Designing a nanobody against a nitrate reductase from Lactobacillaceae

The target is a protein from Lactobacillaceae annotated as a nitrate reductase, possibly just one domain of it. The binder is a 120-residue nanobody.

Target sequence: MINIEKLNSLKGGFIYLSKMIDYPTQDILNPDFLDDFKKNYPNTPHKDELTEIITAMQAYTLEDIKTHYVSLFELNNRYTLYMTYYKMTDSRERGQVLAKLKMLYEMFGVQIEGTELSDYLPLMLEFLTFSDWKDDYRQQDLKLLFSVIEDGTFNLLEKSEEESDDLYFRTISIIRAELRSCVEQPEVKQPKMTQTGGE

Starting nanobody: QVQLQESGGGLVQPGGSLRLSCAASGLLSSLVRMSWYRQAPGKERELVATTAASVSLVQYADSVKGRFTISRDNAKNTVSLQMNSLKPEDTAVYYCNLRSFGGGGPSEYWGQGTQVTVSS

The predicted pose of the binder on its target:
């Protein structure tokens, strides 16, 4: 179950996370971006690290950060920001999930115009900021979006273990953590006092 | 200082088309929502269309879906509204609106408005 109050407290933050992992533009390098982030990003345990990441990104030229992005996400397909790609590769399952995501967005009055796919992570994050789900009785249907992001980011981060200090993968790790903080866990059962097996 | 300048309003017959444009000057970041609102005589101002910072995500009022198209050019900080199949009930002053994303206080700016009149 999604904790809607917690998710709402993060709502204004998702656009910054989206911009940080989208194809870079001059905006991410503008000092005003960092200032705006510091003012408006919610006070989560991850805000200081995100501040450090943005500061480090701003030490690059636009050309260099674009070249890095392309090498990570476009040239060799090892890593992708299309969240259904890792688990549902080449299956009709993927097409069905993409269609369900699109229907979810349309249910909240939001349309994709252009050629972008519904599982593109920056788009999914921007949807969370952009759409009016807070007081909608269907708000728990956002579980689909959460599940797709959870599965995709888990697989991406598993594959990127050797590059875990990269600014993009640190940001994606934080995105995963922020969204996981919004999921109410079932009551945690402790192991039984008597253990039977595995001895 | 951020300033918004609308253009493209006018008089048109029912079934006709108009294209509204809004240019933003003084904008320091493209991390803003740009929208069109309208206000008919004697009515409250209502949302017509909104686009997010990404040009891929849009939202429309139900009354204009399929007839109006919002588009955005981030390089020129311009938002446009293509209005097709216009009806007399679309007659209103149309306002450009710019607003930062986030939960902080409002960084919100309004244009002065442009009149659209659909005569029957």
């Amino acid at each position: 179950m999604i904790n809607i109050e917690k998710l709402n407290s993060l709502k204004g933050g998702f656009i910054y996370l989206s911009k940080m992992i989208d194809y870079p533009t001059q905006d991410i390098l503008n000092p005003d971006f960092l200032d705006d982030f510091k003012k408006n990003y919610p006070n989560t345990p991850h805000k200081d690290e995100l501040t450090e990441i943005i500061t480090a990104m701003q030490a690059y030229t636009l050309e260099d950060i674009k070249t890095h992005y392309v090498s990570l996400f476009e040239l060799n397909n090892r890593y992708t920001l299309y969240m259904t790609y890792y688990k549902m590769t080449d299956s009709r399952e993927r097409g069905q999930v993409l269609a369900k995501l699109k229907m979810l967005y349309e249910m909240f009055g939001v349309q994709i115009e252009g050629t972008e796919l519904s599982d593109y992570l920056p788009l999914m994050l921007e949807f969370l900021t952009f759409s009016d789900w807070k007081d909608d009785y269907r708000q728990q249907d956002l579980k689909l979006l959460f599940s797709v992001i959870e599965d995709g980011t888990f697989n991406l981060l598993e594959k990127s273990e050797e590059e875990s200090d990269d600014l993009y993968f640190r940001t994606i790790s934080i995105i995963r953590a922020e969204l996981r903080s919004c999921v109410e866990q079932p009551e945690v059962k402790q192991p039984k006092m008597t253990q039977t097996g595995g001895e | 200082q951020v300033q918004l300048q609308e253009s493209g309003g006018g008089l048109v017959q029912p079934g006709g088309s108009l294209r509204l444009s809004c240019a933003a000057s003084g904008l320091l970041s493209s991390l803003v929502r740009m929208s069109w609102y309208r206000q008919a005589p004697g009515k409250e101002r209502e949302l017509v269309a909104t686009t997010a910072a990404s040009v891929s995500l849009v939202q429309y009022a139900d009354s204009v879906k399929g007839r109006f198209t919002i588009s955005r050019d981030n390089a020129k900080n311009t938002v446009s509204l293509q209005m097709n199949s216009l009806k007399p009930e679309d007659t209103a002053v149309y306002y450009c609106n710019l607003r930062s994303f986030g939960g902080g206080g409002p960084s919100e700016y309004w244009g002065q408005g442009t009149q659209v009149t659909v005569s029957s």

The site is largely helical. It includes the target's hydrophobic Ile15, Tyr16, Phe33, Leu123, Phe127 and Phe130, its acidic Asp22, Asp36 and Glu126, and a loop running through Gln111 and Glu113. Numbering is sequential along each chain, with no antibody scheme. All structures here are predicted, and the effect of each edit is computed rather than measured. Every edit is made in the nanobody, on the best design so far.

1. What does S30W+T51I+S54M+L57I do to the starting design? Ser30 hydrogen-bonds to target Asp27, Thr51 grazes target Phe130, and the Ser54 backbone bonds to target Glu126. Leu57 nestles among the target's Val110, Ile112, Leu123, Glu126 and Phe127. The design underperforms in silico and is dropped. It has no reliably predicted placement, so the contacts cannot show which edit is responsible.

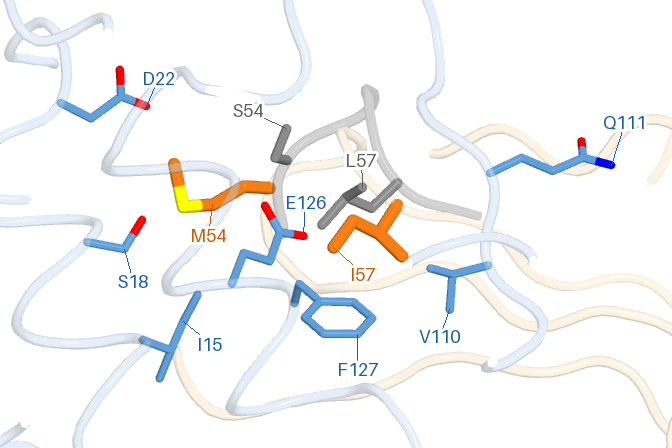
L57I and S54M near target Ile15, Val110, Glu126 and Phe127, with old side chains in gray, new ones in orange and target residues in blue. In every panel, a dashed line is a polar contact in that particular model; the description keeps to bonds found in a majority of the models.

2. How does L28G fare, removing a CDR1 side chain that rests against target Asp32? The modelled interface deteriorates. Gly28 hardly reaches Asp32, and in CDR2, Thr50 and Gln59 lose target Phe130 while Leu57 loses target Val110. Glycine's flexibility may loosen the loop and shift the whole nanobody.

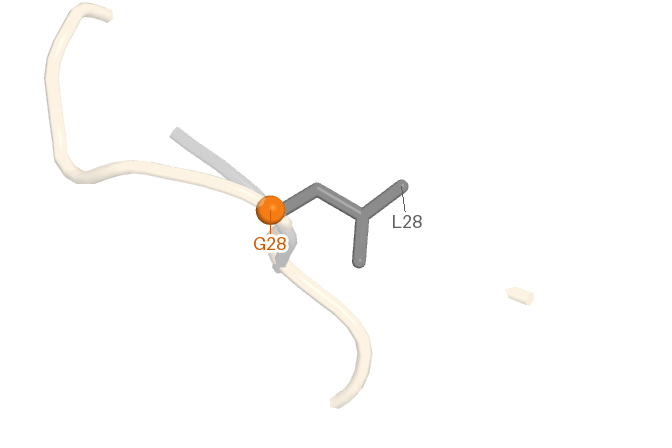
L28G, with the old binder laid onto the new pose and no target residue close enough to draw.

3. What comes of V58T+P106A? Val58 pairs backbone to backbone with target Gln111 and leans on Gln111 and Glu113, while Pro106 has no lasting contact. The modelled interface improves, and both edits are kept. Thr58 retains the pairing and adds a hydrogen bond to Glu113, and Ala106 stays clear of the target. Threonine offers valine's shape with a hydroxyl, a plausible advantage beside an acid, though neither edit is tested alone.

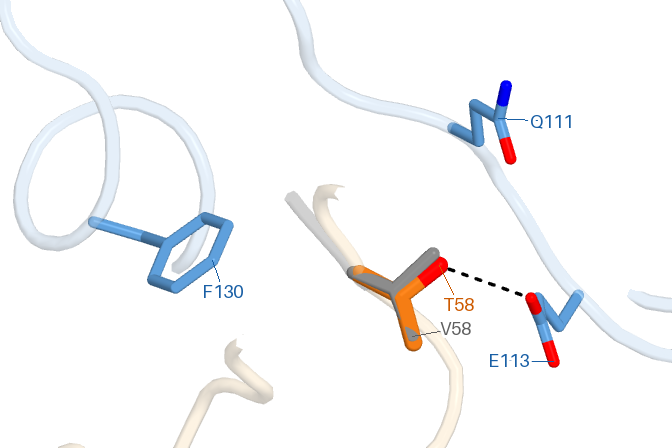
V58T with target Gln111, Glu113 and Phe130.

4. What about S56R+S100Y? Ser56 makes a backbone hydrogen bond with target Glu113, and Ser100 has no consistent partner. This design scores above the best design so far and replaces it. Arg56 keeps the backbone bond, forms a salt bridge with target Asp22 and lies against target Glu116, Tyr120 and Leu123. Tyr100 only brushes target Asp36 and Asn40, and Phe101 loses target Phe130. Arginine's reach and charge seem the likelier source of the gain.

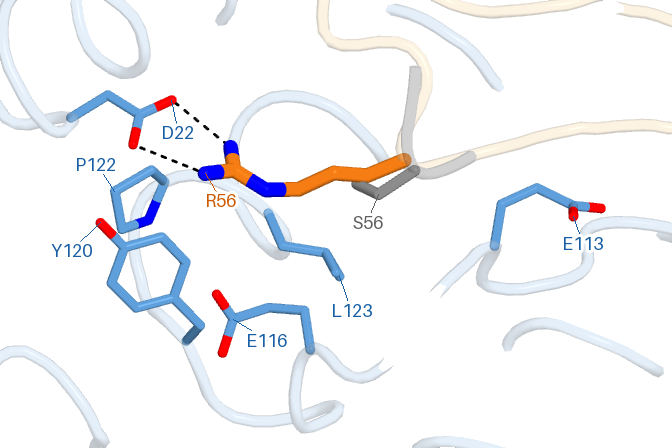
S56R with target Asp22, Glu113, Glu116, Tyr120 and Leu123.

5. What happens with R56P, at the arginine that now contacts target Asp22, Glu113, Glu116, Tyr120 and Leu123? The modelled interaction gets much weaker. Pro56 still bonds to the Glu113 backbone but loses the other partners, and neighbouring Leu57 comes off target Glu126. The backbone bond is evidently not enough, and proline's rigid ring may also distort the loop.

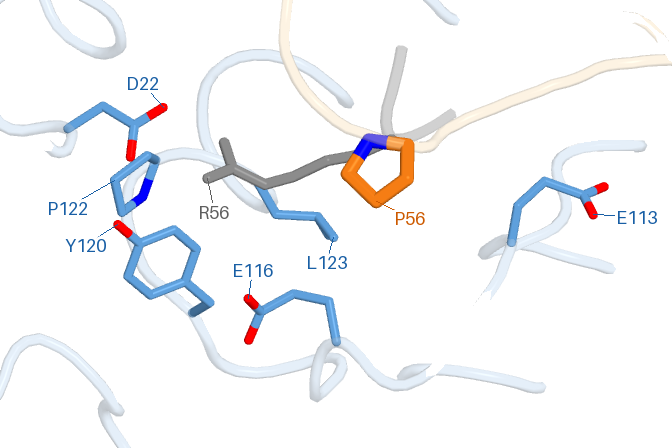
R56P with target Asp22, Glu113, Glu116, Tyr120 and Leu123.

6. How does L28G+S29R+S54T+Y100D compare? Leu28, Ser29 and Tyr100 skim the target around Asp32, Asp36 and Asn40, while Ser54 hydrogen-bonds to target Glu126. The design scores far below the best design so far. Arg29 gains a salt bridge to target Asp27 and Thr54 keeps the Glu126 bonds, but Asp100 has no stable contact. Arg56 loses target Tyr120, and Thr50 and Leu57 lose target Phe130. Gly28, already unfavorable alone, may account for part of the drop.

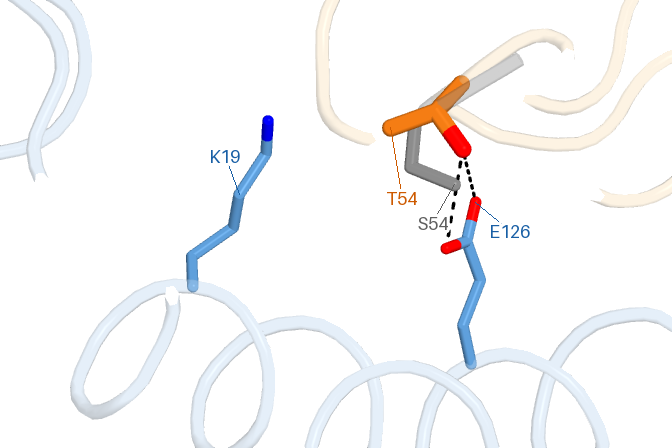
S54T with target Lys19 and Glu126.

7. What is the effect of A53P, where the alanine's backbone hydrogen-bonds to target Glu126? The design outperforms the best design so far in silico and takes its place. Proline has no backbone NH to donate, and it settles against target Ile15 instead. Phe101 regains target Phe130, while Leu31 loses Ile15. The new packing or a stiffer CDR2 may outweigh the lost bond.

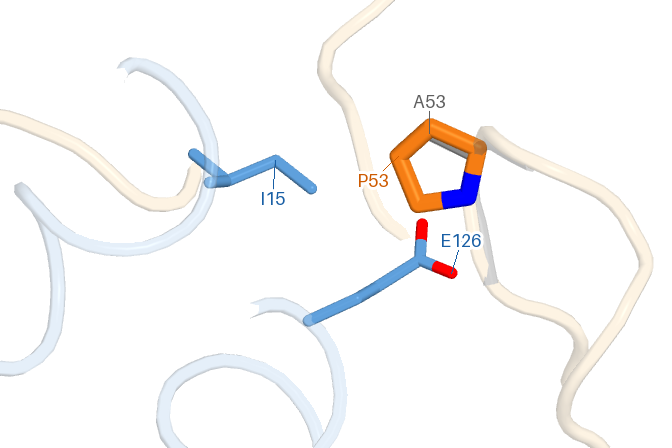
A53P with target Ile15 and Glu126.

8. Where does R56V+G102R lead? Arg56 holds its salt bridge to target Asp22, and Gly102 just reaches target Asn40. The modelled interface deteriorates. Val56 keeps the target's Glu113 backbone and Leu123 but gives up Asp22, Glu116 and Tyr120. Arg102 lies against Asn40, placing its positive charge near target Lys39. Both the lost bridge and the repulsion could contribute.

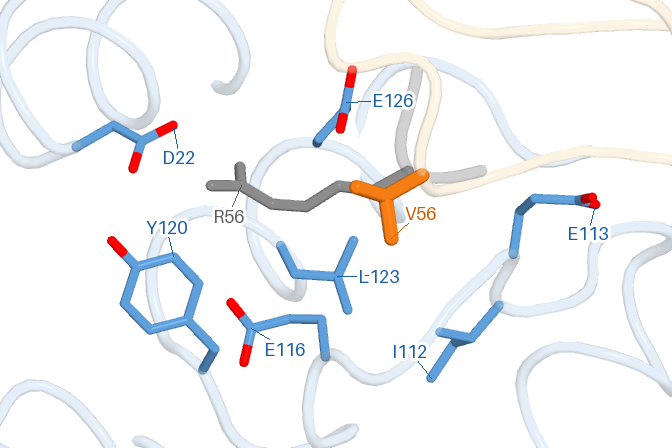
R56V with target Asp22, Glu113, Glu116, Tyr120 and Leu123.

9. What does R33Q+P53E change? Arg33 bonds to the backbone of target Phe130 and forms a salt bridge with target Asp132, while Pro53 sits on target Ile15. The design underperforms in silico. Gln33 merely rests on Phe130. Glu53 gains a salt bridge to target Lys19 but lands close to the target's Asp27 and Glu126, whose negative charges may cancel that benefit.

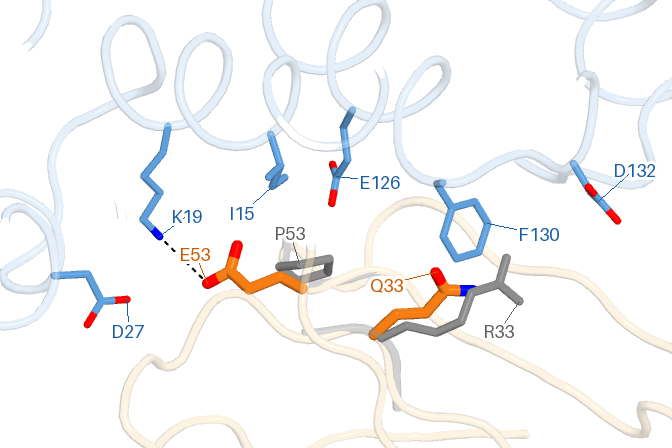
P53E and R33Q with target Ile15, Lys19, Asp27, Glu126, Phe130 and Asp132.

10. And S29K+R33H? Ser29 hydrogen-bonds to target Asp36, and Arg33 links to target Phe130 and Asp132. The modelled interaction gets far weaker. Lys29 forms a salt bridge with Asp36, while His33 only lies against Phe130. Gln59 loses target Phe108 and Val110, and Phe101 loses Phe130. These wider losses suggest a disturbed fit that neither edit can be blamed for individually.

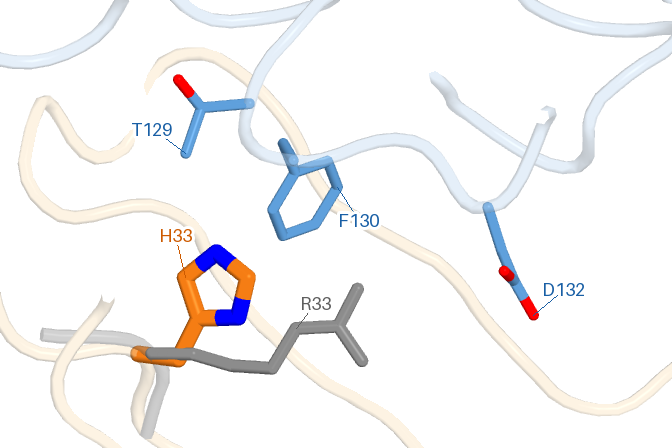
R33H with target Thr129, Phe130 and Asp132.

11. How does A52S play out, where alanine sits against target Glu126 and Phe130? The modelled interface is essentially unchanged, and the edit is not kept. Ser52 preserves both contacts and adds a hydrogen bond to Glu126. That bond may only repay the cost of taking the polar groups out of water.

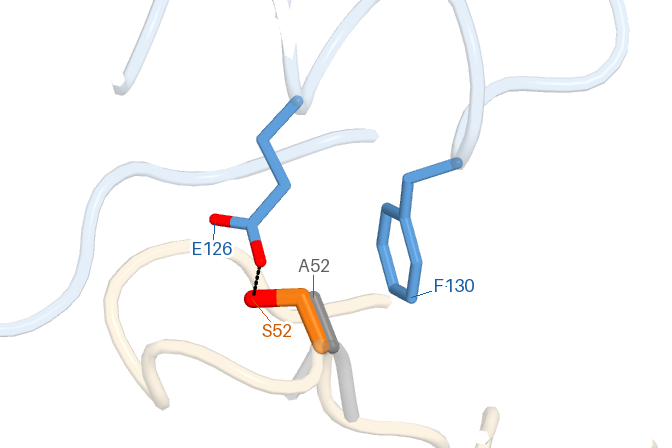
A52S with target Glu126 and Phe130.

12. What follows from L28T+R33Y+A52G+G102R? Leu28 grazes target Asp32 and Gly102 grazes target Asn40. Arg33 bonds to target Phe130 and Asp132, and Ala52 lies on target Glu126 and Phe130. The design scores below the best design so far. Thr28 remains marginal, Tyr33 rests on Phe130, and Arg102 again approaches target Lys39. Gly52 nearly loses both its partners, and Ser54 drops its backbone bond to Glu126. A gap at position 52 and repulsion at 102 are both plausible causes.

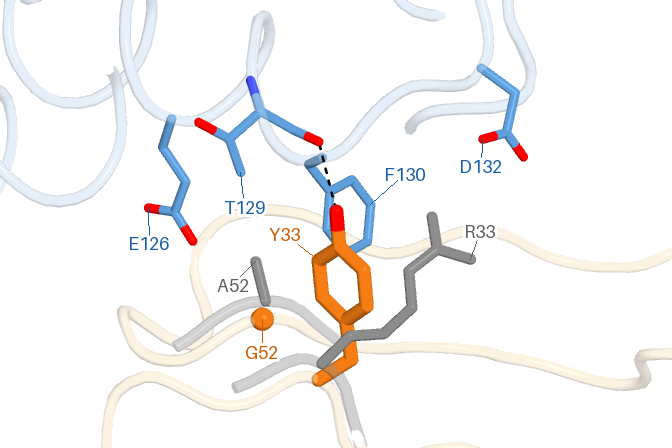
R33Y and A52G with target Glu126, Thr129, Phe130 and Asp132.

13. What does L31I+T50A bring? Leu31 contacts target Tyr16 and Phe33, and Thr50 contacts target Phe130. The design scores about level with the best design so far, which stays. Ile31 adds target Ile15 and Lys19, and Ala50 still reaches Phe130. However, Gln59 loses target Phe108 and Gly109, and Phe101 trades Phe130 for Ile15. The gains and losses seem to balance.

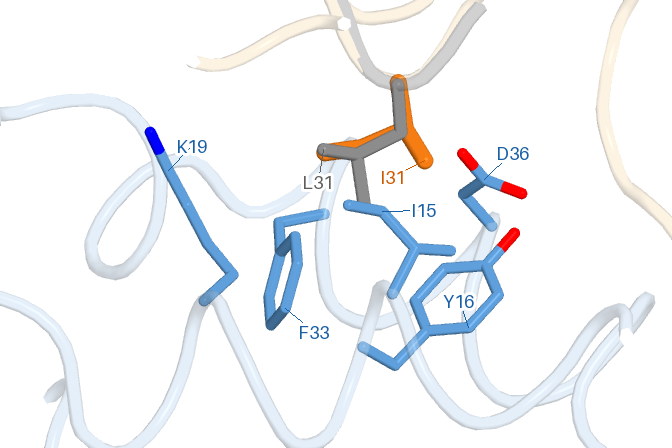
L31I with target Ile15, Tyr16, Lys19 and Phe33.

14. What happens in CDR3 with F101M+G103F? Phe101 lies on target Thr129 and Phe130, and Gly103 hardly touches target Asn40. The modelled interaction stays about the same, and neither edit is carried forward. Met101 keeps both partners and adds target Ile15, while Phe103 reaches target Leu10, Gly12 and Pro42. The contacts do not explain why this extra packing earns nothing.

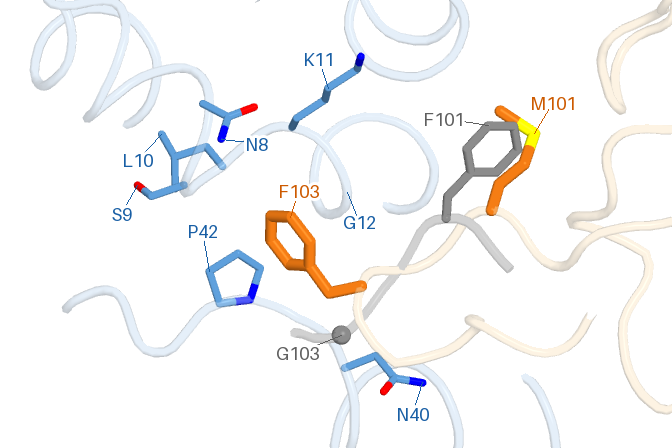
F101M and G103F with target Leu10, Lys11, Gly12, Asn40 and Pro42.

15. How does R33I+A52S+G102T+E108D turn out? Arg33 bonds to target Phe130 and Asp132, Ala52 meets target Glu126 and Phe130, Gly102 skims target Asn40, and the nanobody's Glu108 has no regular contact. The modelled interface improves, and all four edits are kept. Ile33 packs against target Thr129 and Phe130, Ser52 hydrogen-bonds to Glu126, Thr102 rests on Asn40, and Asp108 stays away. Leu28 gains target Asp36 and Leu31 gains target Ile15 and Lys19, though Phe101 loses Phe130. Since A52S was neutral alone, the gain probably involves the other edits. The salt bridge to Asp132 appears dispensable here.

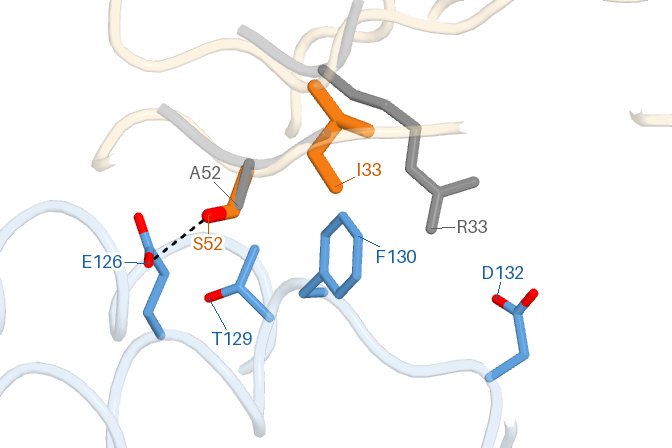
A52S and R33I with target Glu126, Thr129, Phe130 and Asp132.

16. What is the result of T50R+T51D+L57Y+G103E? Thr50 rests on target Phe130 and Thr51 grazes it. Leu57 fills the hydrophobic patch around target Leu123 and Phe127, and Gly103 bonds to the backbone of target Asn40. The modelled interaction gets weaker. Yet Arg50 forms a salt bridge with target Asp132, Tyr57 bonds to the Leu123 backbone, and Glu103 bonds to target Asn43, while Asp51 remains peripheral. Leu28, Leu31 and Pro53 each lose a contact, so the bulkier side chains may be nudging the nanobody out of place.

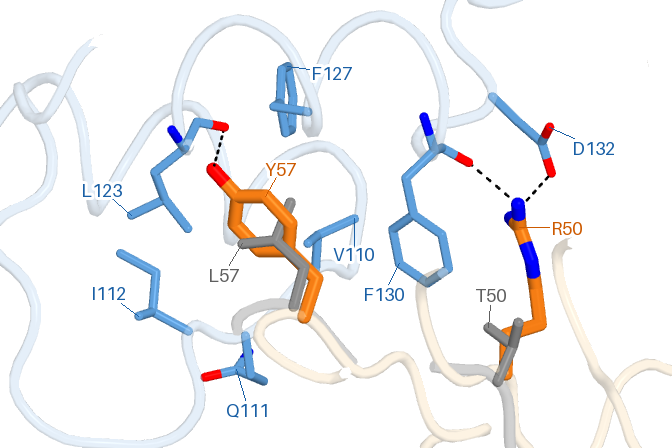
L57Y and T50R with target Val110, Ile112, Leu123, Phe127, Phe130 and Asp132.

17. What does P53A+V55G do? Pro53 now rests on target Glu126, and Val55 only brushes target Glu113. The design performs about the same in silico and is not adopted. Ala53 restores the backbone bond to Glu126 and contacts target Ile15, while Gly55 stays marginal. Arg56 trades target Glu116 and Tyr120 for Ser18 and Pro122. Proline's earlier advantage may depend on its surroundings, or Gly55 may offset its loss.

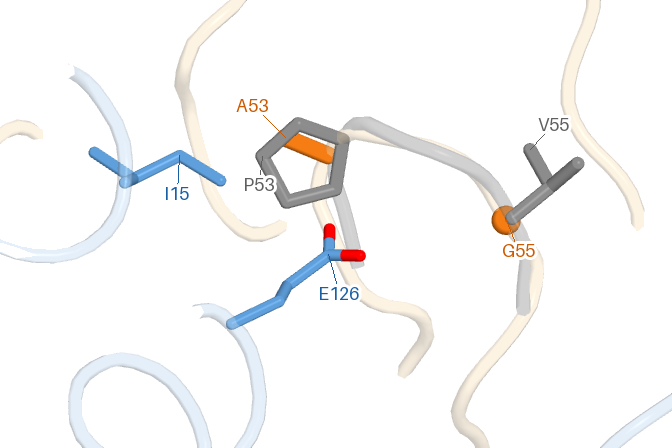
P53A and V55G with target Ile15 and Glu126.

The best overall is design 15, which carries R33I+A52S+A53P+S56R+V58T+S100Y+G102T+P106A+E108D. It scores far above the starting nanobody, and its interface is predicted with confidence.

Final nanobody: QVQLQESGGGLVQPGGSLRLSCAASGLLSSLVIMSWYRQAPGKERELVATTSPSVRLTQYADSVKGRFTISRDNAKNTVSLQMNSLKPEDTAVYYCNLRYFTGGGASDYWGQGTQVTVSS

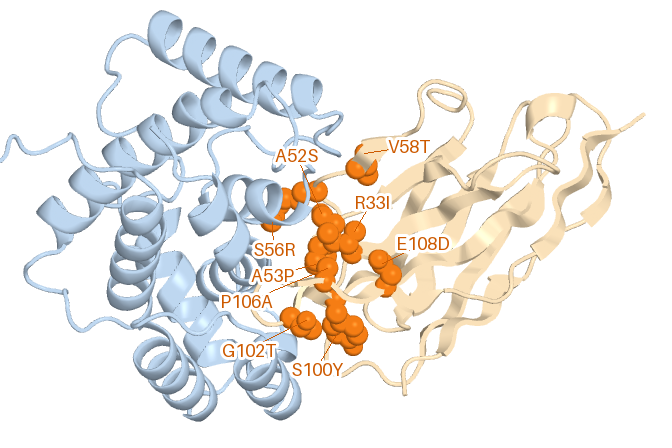
The final complex, with the target in pale blue, the binder in pale orange and side chains that differ from the start as orange spheres.

The predictions favor a binder that holds this target mainly through CDR2. A long, positive side chain at position 56 reaches target Asp22 and lies along Tyr120 and Leu123. Leucine at 57 fills the target's patch of Val110, Ile112, Leu123, Phe127 and Phe130. Threonine at 58 pairs with the target loop at Gln111 and bonds to Glu113. Small residues at 52 and 54 fit against target Glu126, with proline or alanine between them.

Around that core, the models favor aliphatic side chains at 31, against target Tyr16 and Phe33, and at 33, against target Thr129 and Phe130. Arginine also serves at 33. In CDR3, phenylalanine or methionine suits 101, and a small neutral residue at 102 fits beside target Asn40.

The clearest things to avoid are glycine at 28 and proline at 56, each unfavorable in the models on its own. Valine at 56, glycine at 52, and glutamine, histidine or tyrosine at 33 are also suspect, though seen only alongside other edits. The same goes for charges placed beside like charges, as with glutamate at 53 or arginine at 102. New salt bridges do not reliably help, and the predictions tend to favor those that leave the surrounding packing in place.